# Antibody replacements at a Campylobacterota lipoprotein surface

The target is a Campylobacterota protein containing an ABC-type transport auxiliary lipoprotein component domain. Its site combines strands bearing aromatic side chains with largely polar loops.

Target sequence: MYRYILIIASLFLFSACSINKPAVAEFRINTNLILSDENAQMCLDKSIKVAQAFSSNSIMSIKMNYAQGPNKQFVYSQSQWADAPNRAITSEVERLLKESKFFKSVQTSKSRSNNDLILEINIEDFMQYFNEDSTESYALAAVSMSLLDASSNSVIASNSFKSRVQVKQLSAEGGVEALNSALEDILSQTYQWFIGVCK

Starting antibody Fv: VH: QVQLVQSGAEVKKPGASVKVSCKAFGYTFTKDYIHWVRQAPGQGLEWVGWIDPDDGDTNYAQKFQGRVTMTRDTSISTAYMELSRLRSDDTAVYYCARLGYSGDSDYIWGQGTMVTVSS VL: DIQMTQSPSSVSASVGDRVTIACRASESVPFEFNWYQQRPGKAPQLLIYAADNLQSGVPSRFSGSGSGTDFTLTINSLQPEDFATYYCQQHFWGTYTFGGGTKLEIK

Folding the sequences together gives this model.
């Protein structure tokens, strides 16, 4: 008697809170930076501003997209980014440059301080791909960067970086792991690029 | 409180069309897809399609392609499903639903709209 | 569209029994796969998402397994409230197809 009354009362309480929030996983773009003790003397008296990365609208959205070949794109139903990838990637580049200690200071686009250099970032691809029968998946990250003299707006240097990483678990989570690995590779290439630029 | 409220029951003749409305309350209408799912009497659930209220993009189950049109009016937070060239086997309860999309999504079904197709 | 073949269509069982429901997709849907419970006269409720994750508030006697094309819902030690209809559902490639349902009846 009391067992069924308690169960019925519990069901009524759940009915009163009948709104079910679906299990939508939020995923973070996060990288592990491994930096060597490199010297980059030519930039130590320079300040740099990192502009917010430009990209397609799908990369500037918390919607988590995946693709089949170059022409078809879809959205995961129960997964999203915690922050839009263009914003998160900008933050990872800022962190890379701060931790590298190549520059006098590293500033975001929101800073009002004057800067010697501006880094512009274009995210050309940041996407999980599946083959046609959904039995294989890879992550592709492709980024181009332009380093500008802030006073003249002249391009000092530019480069493009690409990384492709096999997705191990064929899922949104597996795609995130592969995309983060691809971004780590992009950041490693960016670090090496700045060693050359700042030597 | 998040909810979806549908238009009332309809009786239609074969060959006619029906348009069911679904008004959203308690959340930002453009944040989630609106799905349409039907259930014939004593039968299982059948997905009809979805609409993205943000841009009006749609995707329909192949069975309904060419007969269903989903639209929305963002000014009144309302989605619509129109099914044409009705047949007796289109008799069902038609639900609109949020089936999860964003991190602040609620999983909610409308109360259902009975559509009866008979001569 | 991806077809979902659900079996059995009905099962008769007693309180305390263990029940297993199977679902097969016509194409791989990796982990984009849910289980729903529908009680008589009520809207469906999400039980399992991403093939094997319990939705908040779902009792631990429910479990899901599988990936790709073959999925299983298991109910351990049936309770009176578990007598309902169960649906599998895939949500890959932008489509949301349901299985035919499994009606779980008291013996």
């Amino acid at each position: 008697m009391y067992r069924y009354i308690l169960i019925i009362a519990s069901l009524f309480l759940f009915s009163a809170c009948s709104i079910n929030k679906p299990a939508v996983a939020e995923f973070r773009i996060n990288t592990n930076l491994i930096l060597s003790d490199e010297n980059a003397q030519m930039c130590l008296d320079k300040s740099i501003k990192v502009a917010q990365a430009f990209s397609s609208n799908s990369i500037m959205s918390i919607k988590m997209n995946y693709a089949q070949g170059p022409n078809k794109q879809f959205v995961y139903s129960q997964s999203q980014w915690a922050d839009a990838p263009n914003r998160a990637i900008t933050s990872e580049v800022e962190r890379l440059l701060k931790e590298s200690k190549f520059f006098k200071s590293v500033q975001t686009s929101k800073s009002r301080s004057n800067n010697d250099l501006i880094l512009e970032i274009n995210i050309e691809d940041f996407m999980q791909y599946f083959n046609e029968d959904s039995t294989e998946s890879y992550a592709l990250a492709a980024v181009s960067m332009s380093l500008l003299d802030a006073s003249s707006n002249s391009v000092i240097a530019s480069n493009s970086f690409k990384s492709r990483v096999q997705v191990k678990q064929l899922s949104a989570e597996g795609g995130v792991e592969a995309l983060n690995s691809a971004l780590e590779d992009i950041l490693s290439q960016t670090y090496q690029w700045f060693i050359g630029v700042c030597k | 409180q998040v909810q979806l409220v549908q238009s009332g029951a309809e009786v239609k003749k074969p060959g006619a069309s029906v348009k069911v409305s679904c008004k959203a309350f308690g959340y930002t209408f453009t944040k989630d897809y609106i799905h349409w799912v039907r259930q014939a009497p004593g039968q299982g659930l059948e997905w009809v399609g979805w609409i993205d209220p943000d841009d009006g993009d749609t995707n329909y189950a192949q069975k309904f392609q060419g007969r269903v049109t989903m639209t929305r009016d963002t000014s009144i937070s309302t989605a619509y499903m129109e099914l044409s060239r009705l047949r007796s086997d289109d008799t069902a309860v038609y639900y609109c639903a949020r089936l999860g999309y964003s991190g602040d999504s609620d999983y909610i079904w409308g109360q259902g709209t009975m559509v009866t197709v008979s001569s | 569209d991806i077809q979902m073949t659900q079996s059995p269509s009905s099962v008769s069982a007693s309180v305390g029994d263990r029940v297993t429901i199977a679902c097969r997709a016509s194409e791989s849907v990796p982990f984009e796969f849910n289980w729903y419970q529908q009680r008589p006269g009520k809207a469906p409720q999400l039980l399992i998402y991403a093939a094997d994750n319990l939705q908040s508030g779902v009792p631990s006697r429910f479990s899901g397994s599988g990936s790709g094309t073959d999925f299983t819902l298991t109910i351990n030690s049936l309770q009176p409230e578990d007598f309902a209809t169960y649906y599998c559902q895939q949500h890959f490639w932008g489509t949301y197809t349901f299985g035919g349902g499994t009606k779980l009846e008291i013996k």

All structures here are predicted, and all outcomes are calculated from their interfaces rather than measured. Numbering is sequential along each chain and follows no antibody scheme. Antibody residues are labelled heavy-chain or light-chain.

Initially, light-chain Phe92 and Trp93 lie against target Tyr66 and Phe130, while light-chain His91 and Tyr96 and heavy-chain Tyr101 hydrogen-bond to target Ser77. Heavy-chain Asp52 and Asp106 form salt bridges with target Lys63 and Lys21, respectively. Each mutant is built on and compared with the reference, the best design so far, and its replacements carry forward only if it becomes the new reference.

## CDR-H3 and CDR-L3

Heavy-chain Gly103Ser, in CDR-H3, ranks better and becomes the reference. Glycine only grazes target Val24, whereas serine rests against target Glu26 and hydrogen-bonds to it and to Gln80. These bonds plausibly outweigh the light-chain contacts lost at target Ser134, Gln169 and Leu170.

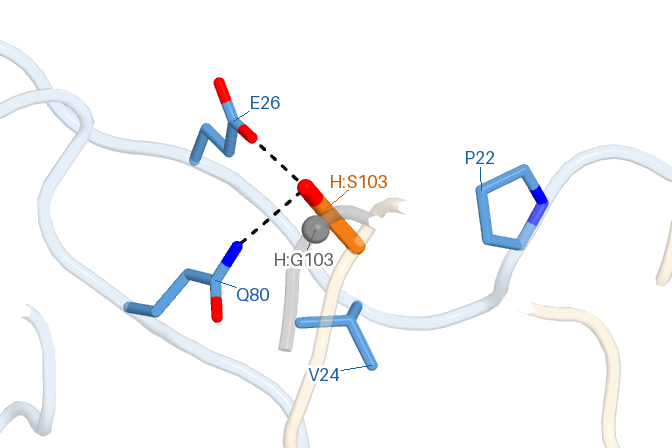
Heavy-chain Gly103Ser near target Glu26 and Gln80, with the old side chain gray, the new one orange and target residues blue. These views use one predicted model apiece and draw its polar contacts as dashes; only those that persist from model to model count as bonds in the text.

Light-chain Trp93Gly with Tyr96Leu, both in CDR-L3, is strongly disfavored by the calculation. In the reference, the tryptophan covers target Tyr66, Gln68, Phe74 and Phe130, and the tyrosine meets target Ser77. The mutant cannot be placed reliably. Lost aromatic packing is a likely cause, though neither replacement is isolated.

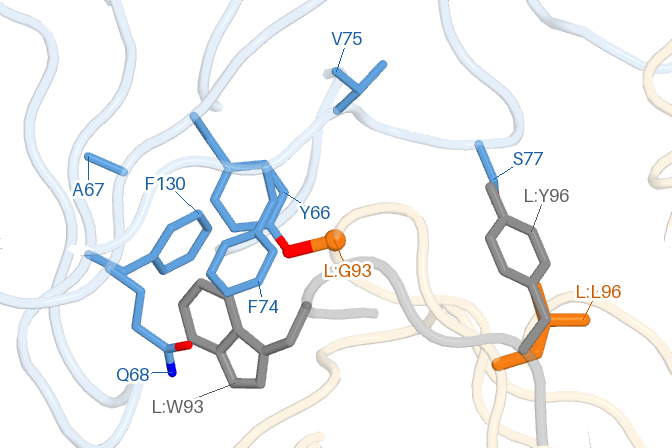
Light-chain Trp93Gly and Tyr96Leu with target Tyr66, Phe74, Ser77 and Phe130.

With heavy-chain Ser102Leu and light-chain Gly94Trp, in CDR-H3 and CDR-L3, computed binding goes down. Both original residues make little contact. Leucine now reaches target Lys63 and Ser77, and tryptophan reaches target Phe74, Val75 and Ser77. However, the antibody shifts, losing the heavy-chain Asp52 salt bridge and the backbone bond between heavy-chain Tyr101 and target Ser77. The added bulk seems to displace more useful interactions.

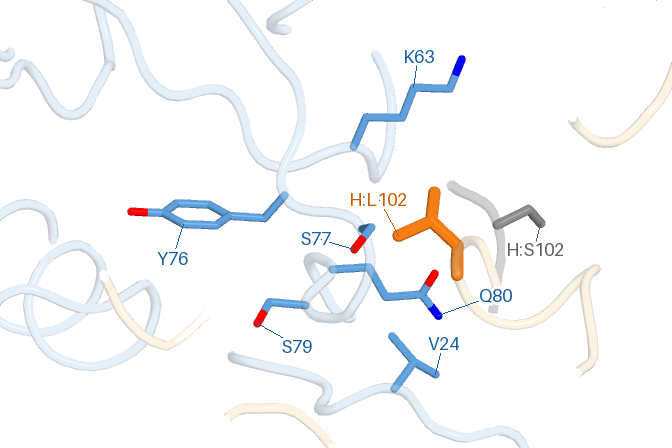
Heavy-chain Ser102Leu near target Lys63, Ser77 and Gln80.

Heavy-chain Tyr107Arg, in CDR-H3, has lower predicted affinity. Tyrosine's hydrogen bond to target Gln78 gives way to a backbone bond with target Asn20 and packing against Pro22, apparently a poor exchange.

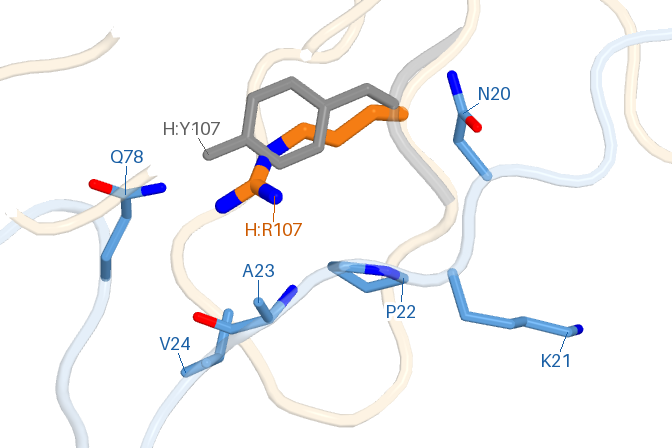
Heavy-chain Tyr107Arg near target Asn20, Pro22 and Gln78, with the old antibody overlaid on the new pose.

## Target Lys63 and the aromatic patch

Heavy-chain Asp52Trp, in CDR-H2, combined with light-chain Trp93Ile ranks far worse. No dependable pose emerges. The pair removes both the charge that meets target Lys63 and the broad ring covering the aromatic patch, and either loss could be responsible.

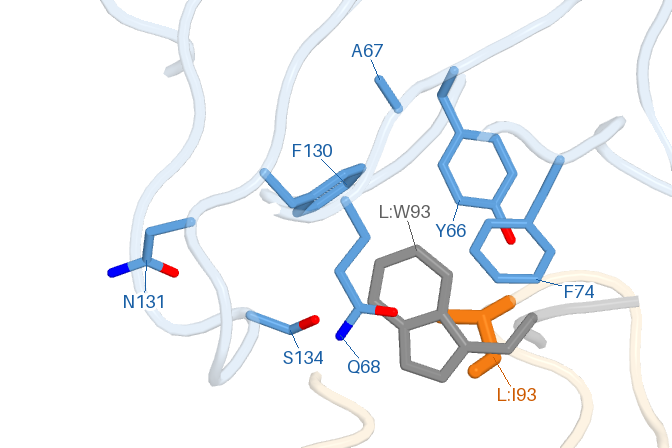
Light-chain Trp93Ile with target Tyr66, Gln68, Phe74 and Phe130.

Heavy-chain Asp52Tyr alone is predicted to impair binding severely, and the antibody's placement is again uncertain. A neutral, bulky ring cannot reproduce the salt bridge to target Lys63, which suggests that this charge pair helps position the antibody.

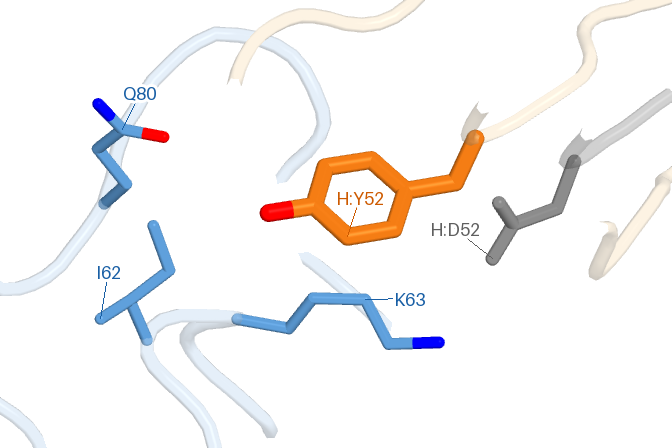
Heavy-chain Asp52Tyr beside target Ile62 and Lys63.

Heavy-chain Tyr101Phe, in CDR-H3, leaves predicted affinity about the same, so the reference stands. The hydrogen bond to target Lys63 and packing against Val75 disappear, but the ring still lies against Lys63 and the backbone still bonds to target Ser77. The hydroxyl appears dispensable here.

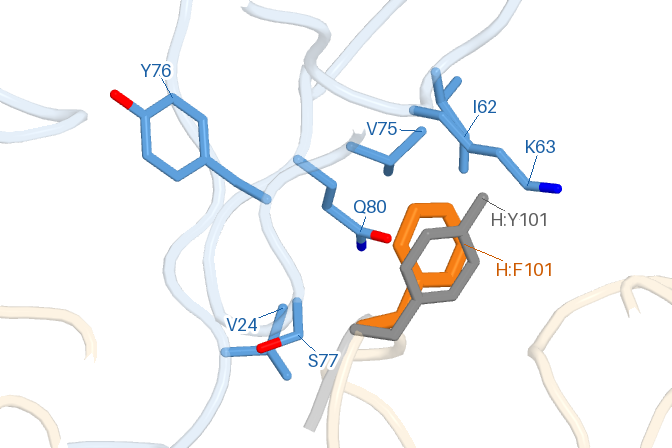
Heavy-chain Tyr101Phe with target Lys63, Val75 and Ser77.

## Around target Pro22, Ser77 and Gln78

The calculation favors heavy-chain Ser105Gly with light-chain Asn53Lys, in CDR-H3 and CDR-L2, and both enter the reference. Before and after, the first position only brushes target Pro22 and the second has no persistent contact. Elsewhere, light-chain Tyr49 and Ala50 engage target Gln78, and light-chain Phe31 regains target Gln169. The benefit may be indirect, perhaps through glycine's backbone freedom, but cannot be assigned to either replacement.

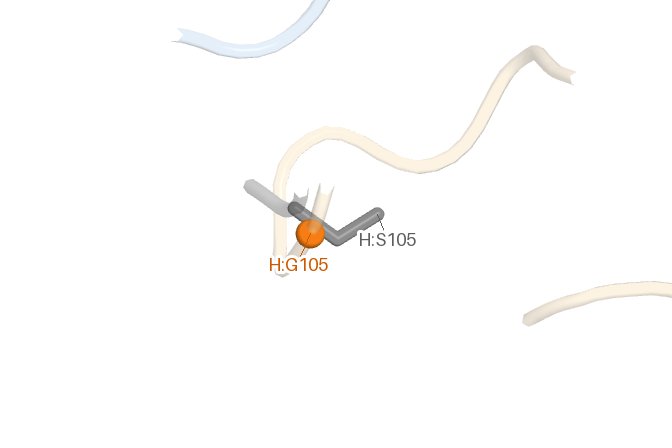
Heavy-chain Ser105Gly, with no target residue close enough to show.

Light-chain Glu32Asp, in CDR-L1, ranks worse. The shorter acid still meets target Tyr76, but light-chain Tyr49 and Ala50 lose their hold on target Gln78. New contacts elsewhere with target Gln80 and Ser134 apparently fail to compensate.

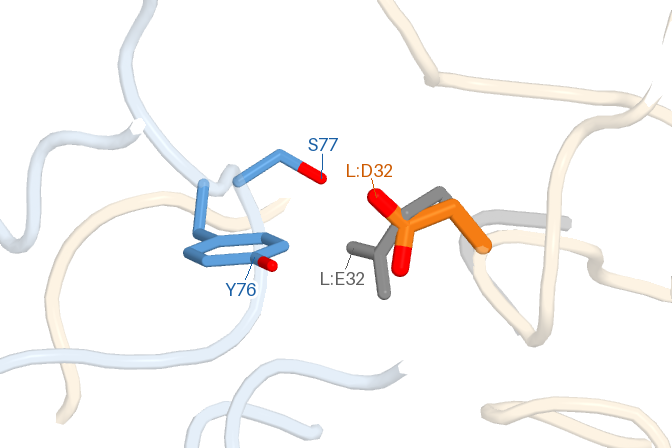
Light-chain Glu32Asp beside target Tyr76 and Ser77.

Predicted affinity is lower for heavy-chain Gly100Ala with light-chain Ser56Lys, in CDR-H3 and CDR-L2. Alanine, like glycine, hardly reaches the target. Serine lies against target Asn20 and Lys21, whereas lysine keeps only Lys21, and heavy-chain Tyr107 loses target Ala23. Repulsion between the lysines may contribute, though the replacements are not tested separately.

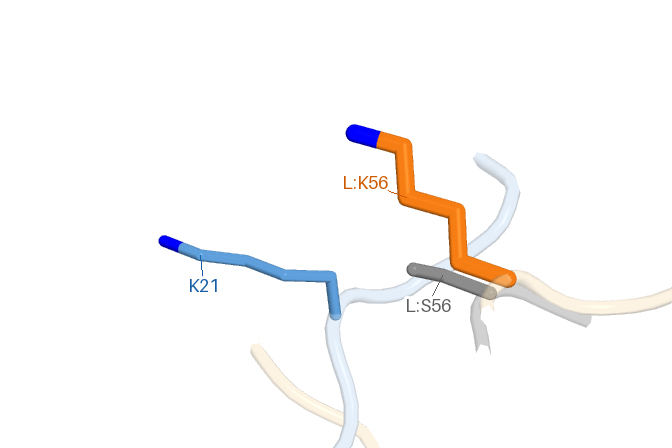
Light-chain Ser56Lys beside target Lys21, with the old antibody overlaid on the new pose.

For heavy-chain Ser103His with light-chain Tyr96Leu, computed binding drops sharply, and no trustworthy pose is found. The original residues hydrogen-bond to the target, serine to Glu26 and Gln80 and tyrosine to Ser77. Histidine may be too large, and leucine's side chain cannot hydrogen-bond. Both mutants containing this leucine fare very poorly, which casts suspicion on it without isolating it.

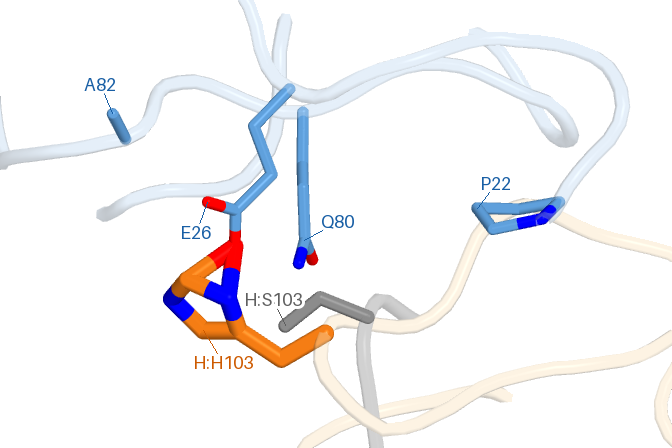
Heavy-chain Ser103His near target Glu26 and Gln80.

Light-chain Gly94Phe is disfavored by the calculation. The ring gains packing against target Ser77, but light-chain His91 loses its own packing there, and light-chain Tyr49 and Ala50 release target Gln78. As with tryptophan at this position, bulk seems to disturb existing contacts.

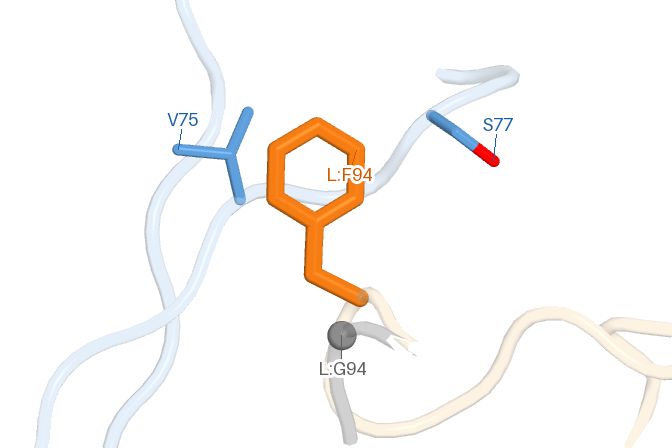
Light-chain Gly94Phe near target Val75 and Ser77, with the old antibody overlaid on the new pose.

Heavy-chain Tyr33Lys with light-chain Ala50Asn, in CDR-H1 and CDR-L2, is predicted to improve binding and becomes the reference. Asparagine keeps alanine's backbone bond to target Gln78 and adds a hydrogen bond to that residue's backbone, a natural role for an amide side chain. Lysine finds no stable partner where tyrosine grazed target Val75, and heavy-chain Tyr101 loses packing against target Lys63 and Val75. The new bond offers an explanation, but the result belongs to the pair.

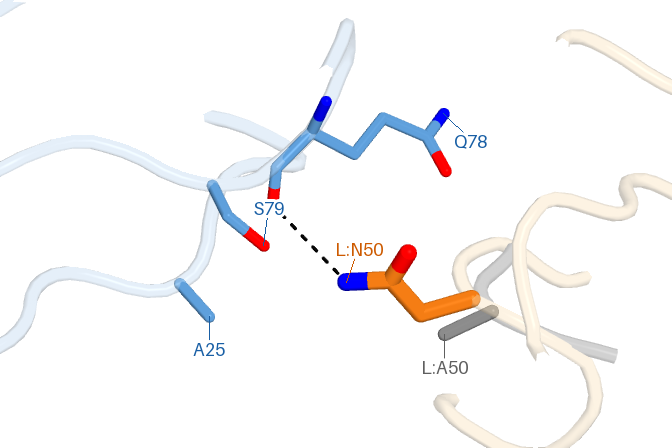
Light-chain Ala50Asn beside target Gln78 and Ser79.

## CDR-H3, CDR-L3 and CDR-H2

Heavy-chain Tyr107Asn with light-chain Phe92Thr ranks far worse. The reference tyrosine contacts target Ala23 and Gln78, while the CDR-L3 phenylalanine lies against target Tyr66 and Phe130. Small polar residues probably cannot fill these spaces, although the mutant's pose is too uncertain to check.

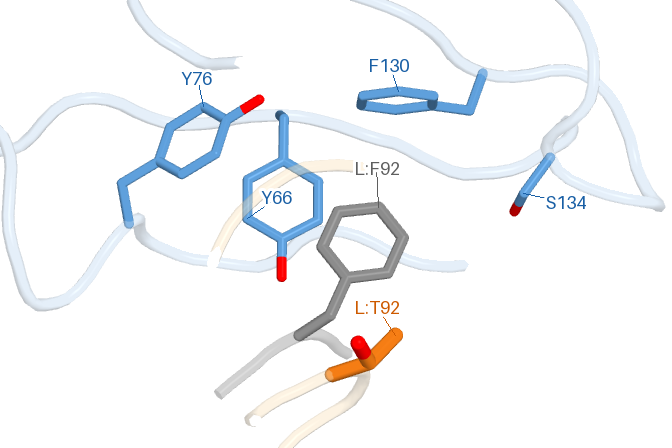
Light-chain Phe92Thr with target Tyr66, Tyr76 and Phe130.

Computed binding goes down with heavy-chain Asp52Trp and Asp106Gln. In this reference, heavy-chain Asp52 has no steady partner, and Asp106, in CDR-H3, only skims target Asn20. Tryptophan now leans on target Lys63, while glutamine skims target Ile19 and Asn20. These contacts do not explain the decline.

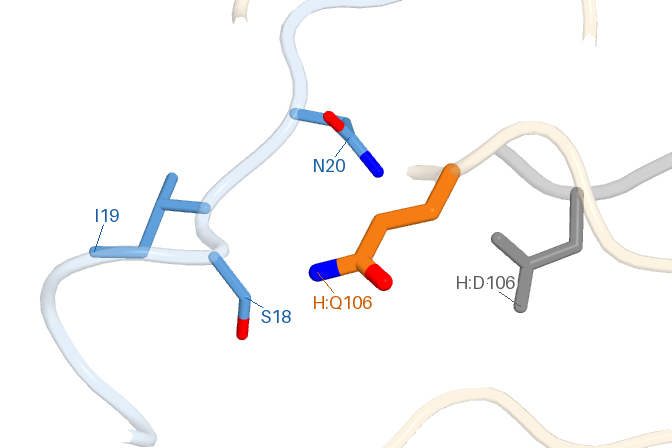
Heavy-chain Asp106Gln near target Ile19 and Asn20.

Heavy-chain Lys33Tyr with Asp106Ser gives higher predicted affinity and becomes the reference. The restored tyrosine lightly touches target Lys63 and Val75, and serine makes no lasting contact. The heavy-chain Asp52 salt bridge returns, as does the packing of heavy-chain Tyr101 against target Lys63 and Val75. Removing a positive charge near target Lys63 may help, but serine's share is unknown.

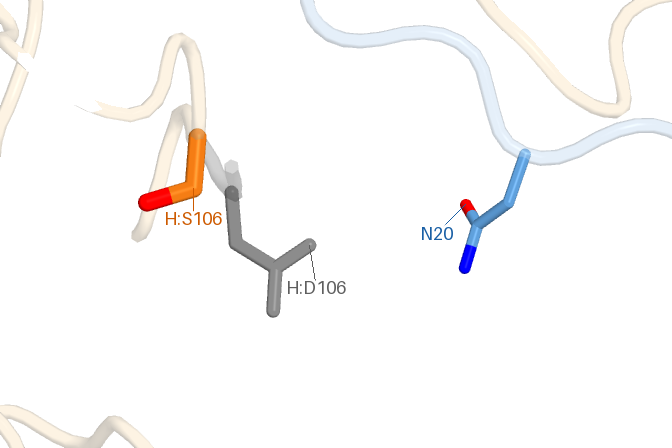
Heavy-chain Asp106Ser near target Asn20.

Heavy-chain Asp52Pro is strongly disfavored by the calculation. Proline scarcely reaches target Lys63, the salt bridge is gone, and the antibody shifts. Heavy-chain Tyr101 loses its packing on that lysine, and both it and heavy-chain Ser103 lose hydrogen bonds to target Gln80. Lost charge and a constrained backbone could each contribute.

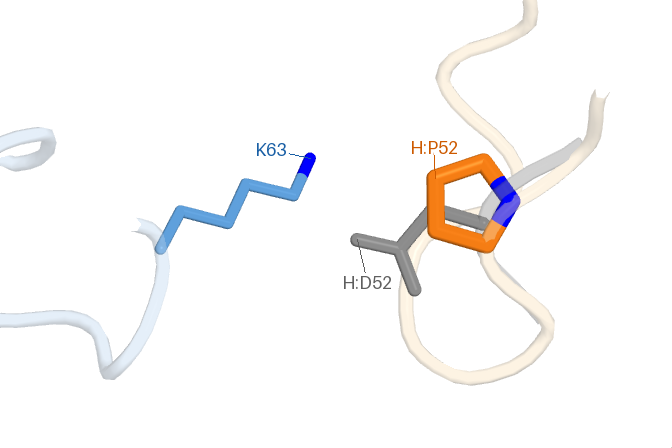
Heavy-chain Asp52Pro beside target Lys63, with the old antibody overlaid on the new pose.

## The whole interface

The best design carries heavy-chain Gly103Ser, Ser105Gly and Asp106Ser with light-chain Ala50Asn and Asn53Lys. It ranks far better than the start, and its interface is predicted with confidence.

Final antibody Fv: VH: QVQLVQSGAEVKKPGASVKVSCKAFGYTFTKDYIHWVRQAPGQGLEWVGWIDPDDGDTNYAQKFQGRVTMTRDTSISTAYMELSRLRSDDTAVYYCARLGYSSDGSYIWGQGTMVTVSS VL: DIQMTQSPSSVSASVGDRVTIACRASESVPFEFNWYQQRPGKAPQLLIYNADKLQSGVPSRFSGSGSGTDFTLTINSLQPEDFATYYCQQHFWGTYTFGGGTKLEIK

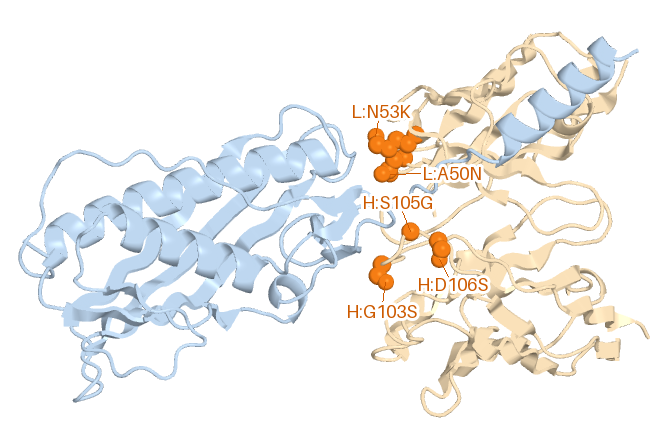
The final complex, with the target pale blue, the antibody pale orange and side chains that differ from the start as orange spheres.

The predictions favor large aromatics at light-chain 92 and 93 over the target patch around Tyr66 and Phe130, and tyrosine at light-chain 96 against target Ser77, although this evidence comes from paired replacements. Single replacements support aspartate at heavy-chain 52 for target Lys63, serine at heavy-chain 103 near target Gln80, tyrosine at heavy-chain 107 for target Gln78, and glutamate over aspartate at light-chain 32. Either tyrosine or phenylalanine serves at heavy-chain 101.

The best model also surrounds target Gln78 with hydrogen-bonding partners, including light-chain Asn34, Asn50 and His91, and keeps small residues at heavy-chain 100, 102, 105 and 106. The calculations argue against bulk at light-chain 94 and, more tentatively, against lysine near target Lys21 or Lys63. Above all, they disfavor new contacts that cost the interactions already holding target Lys63, Ser77 and Gln78.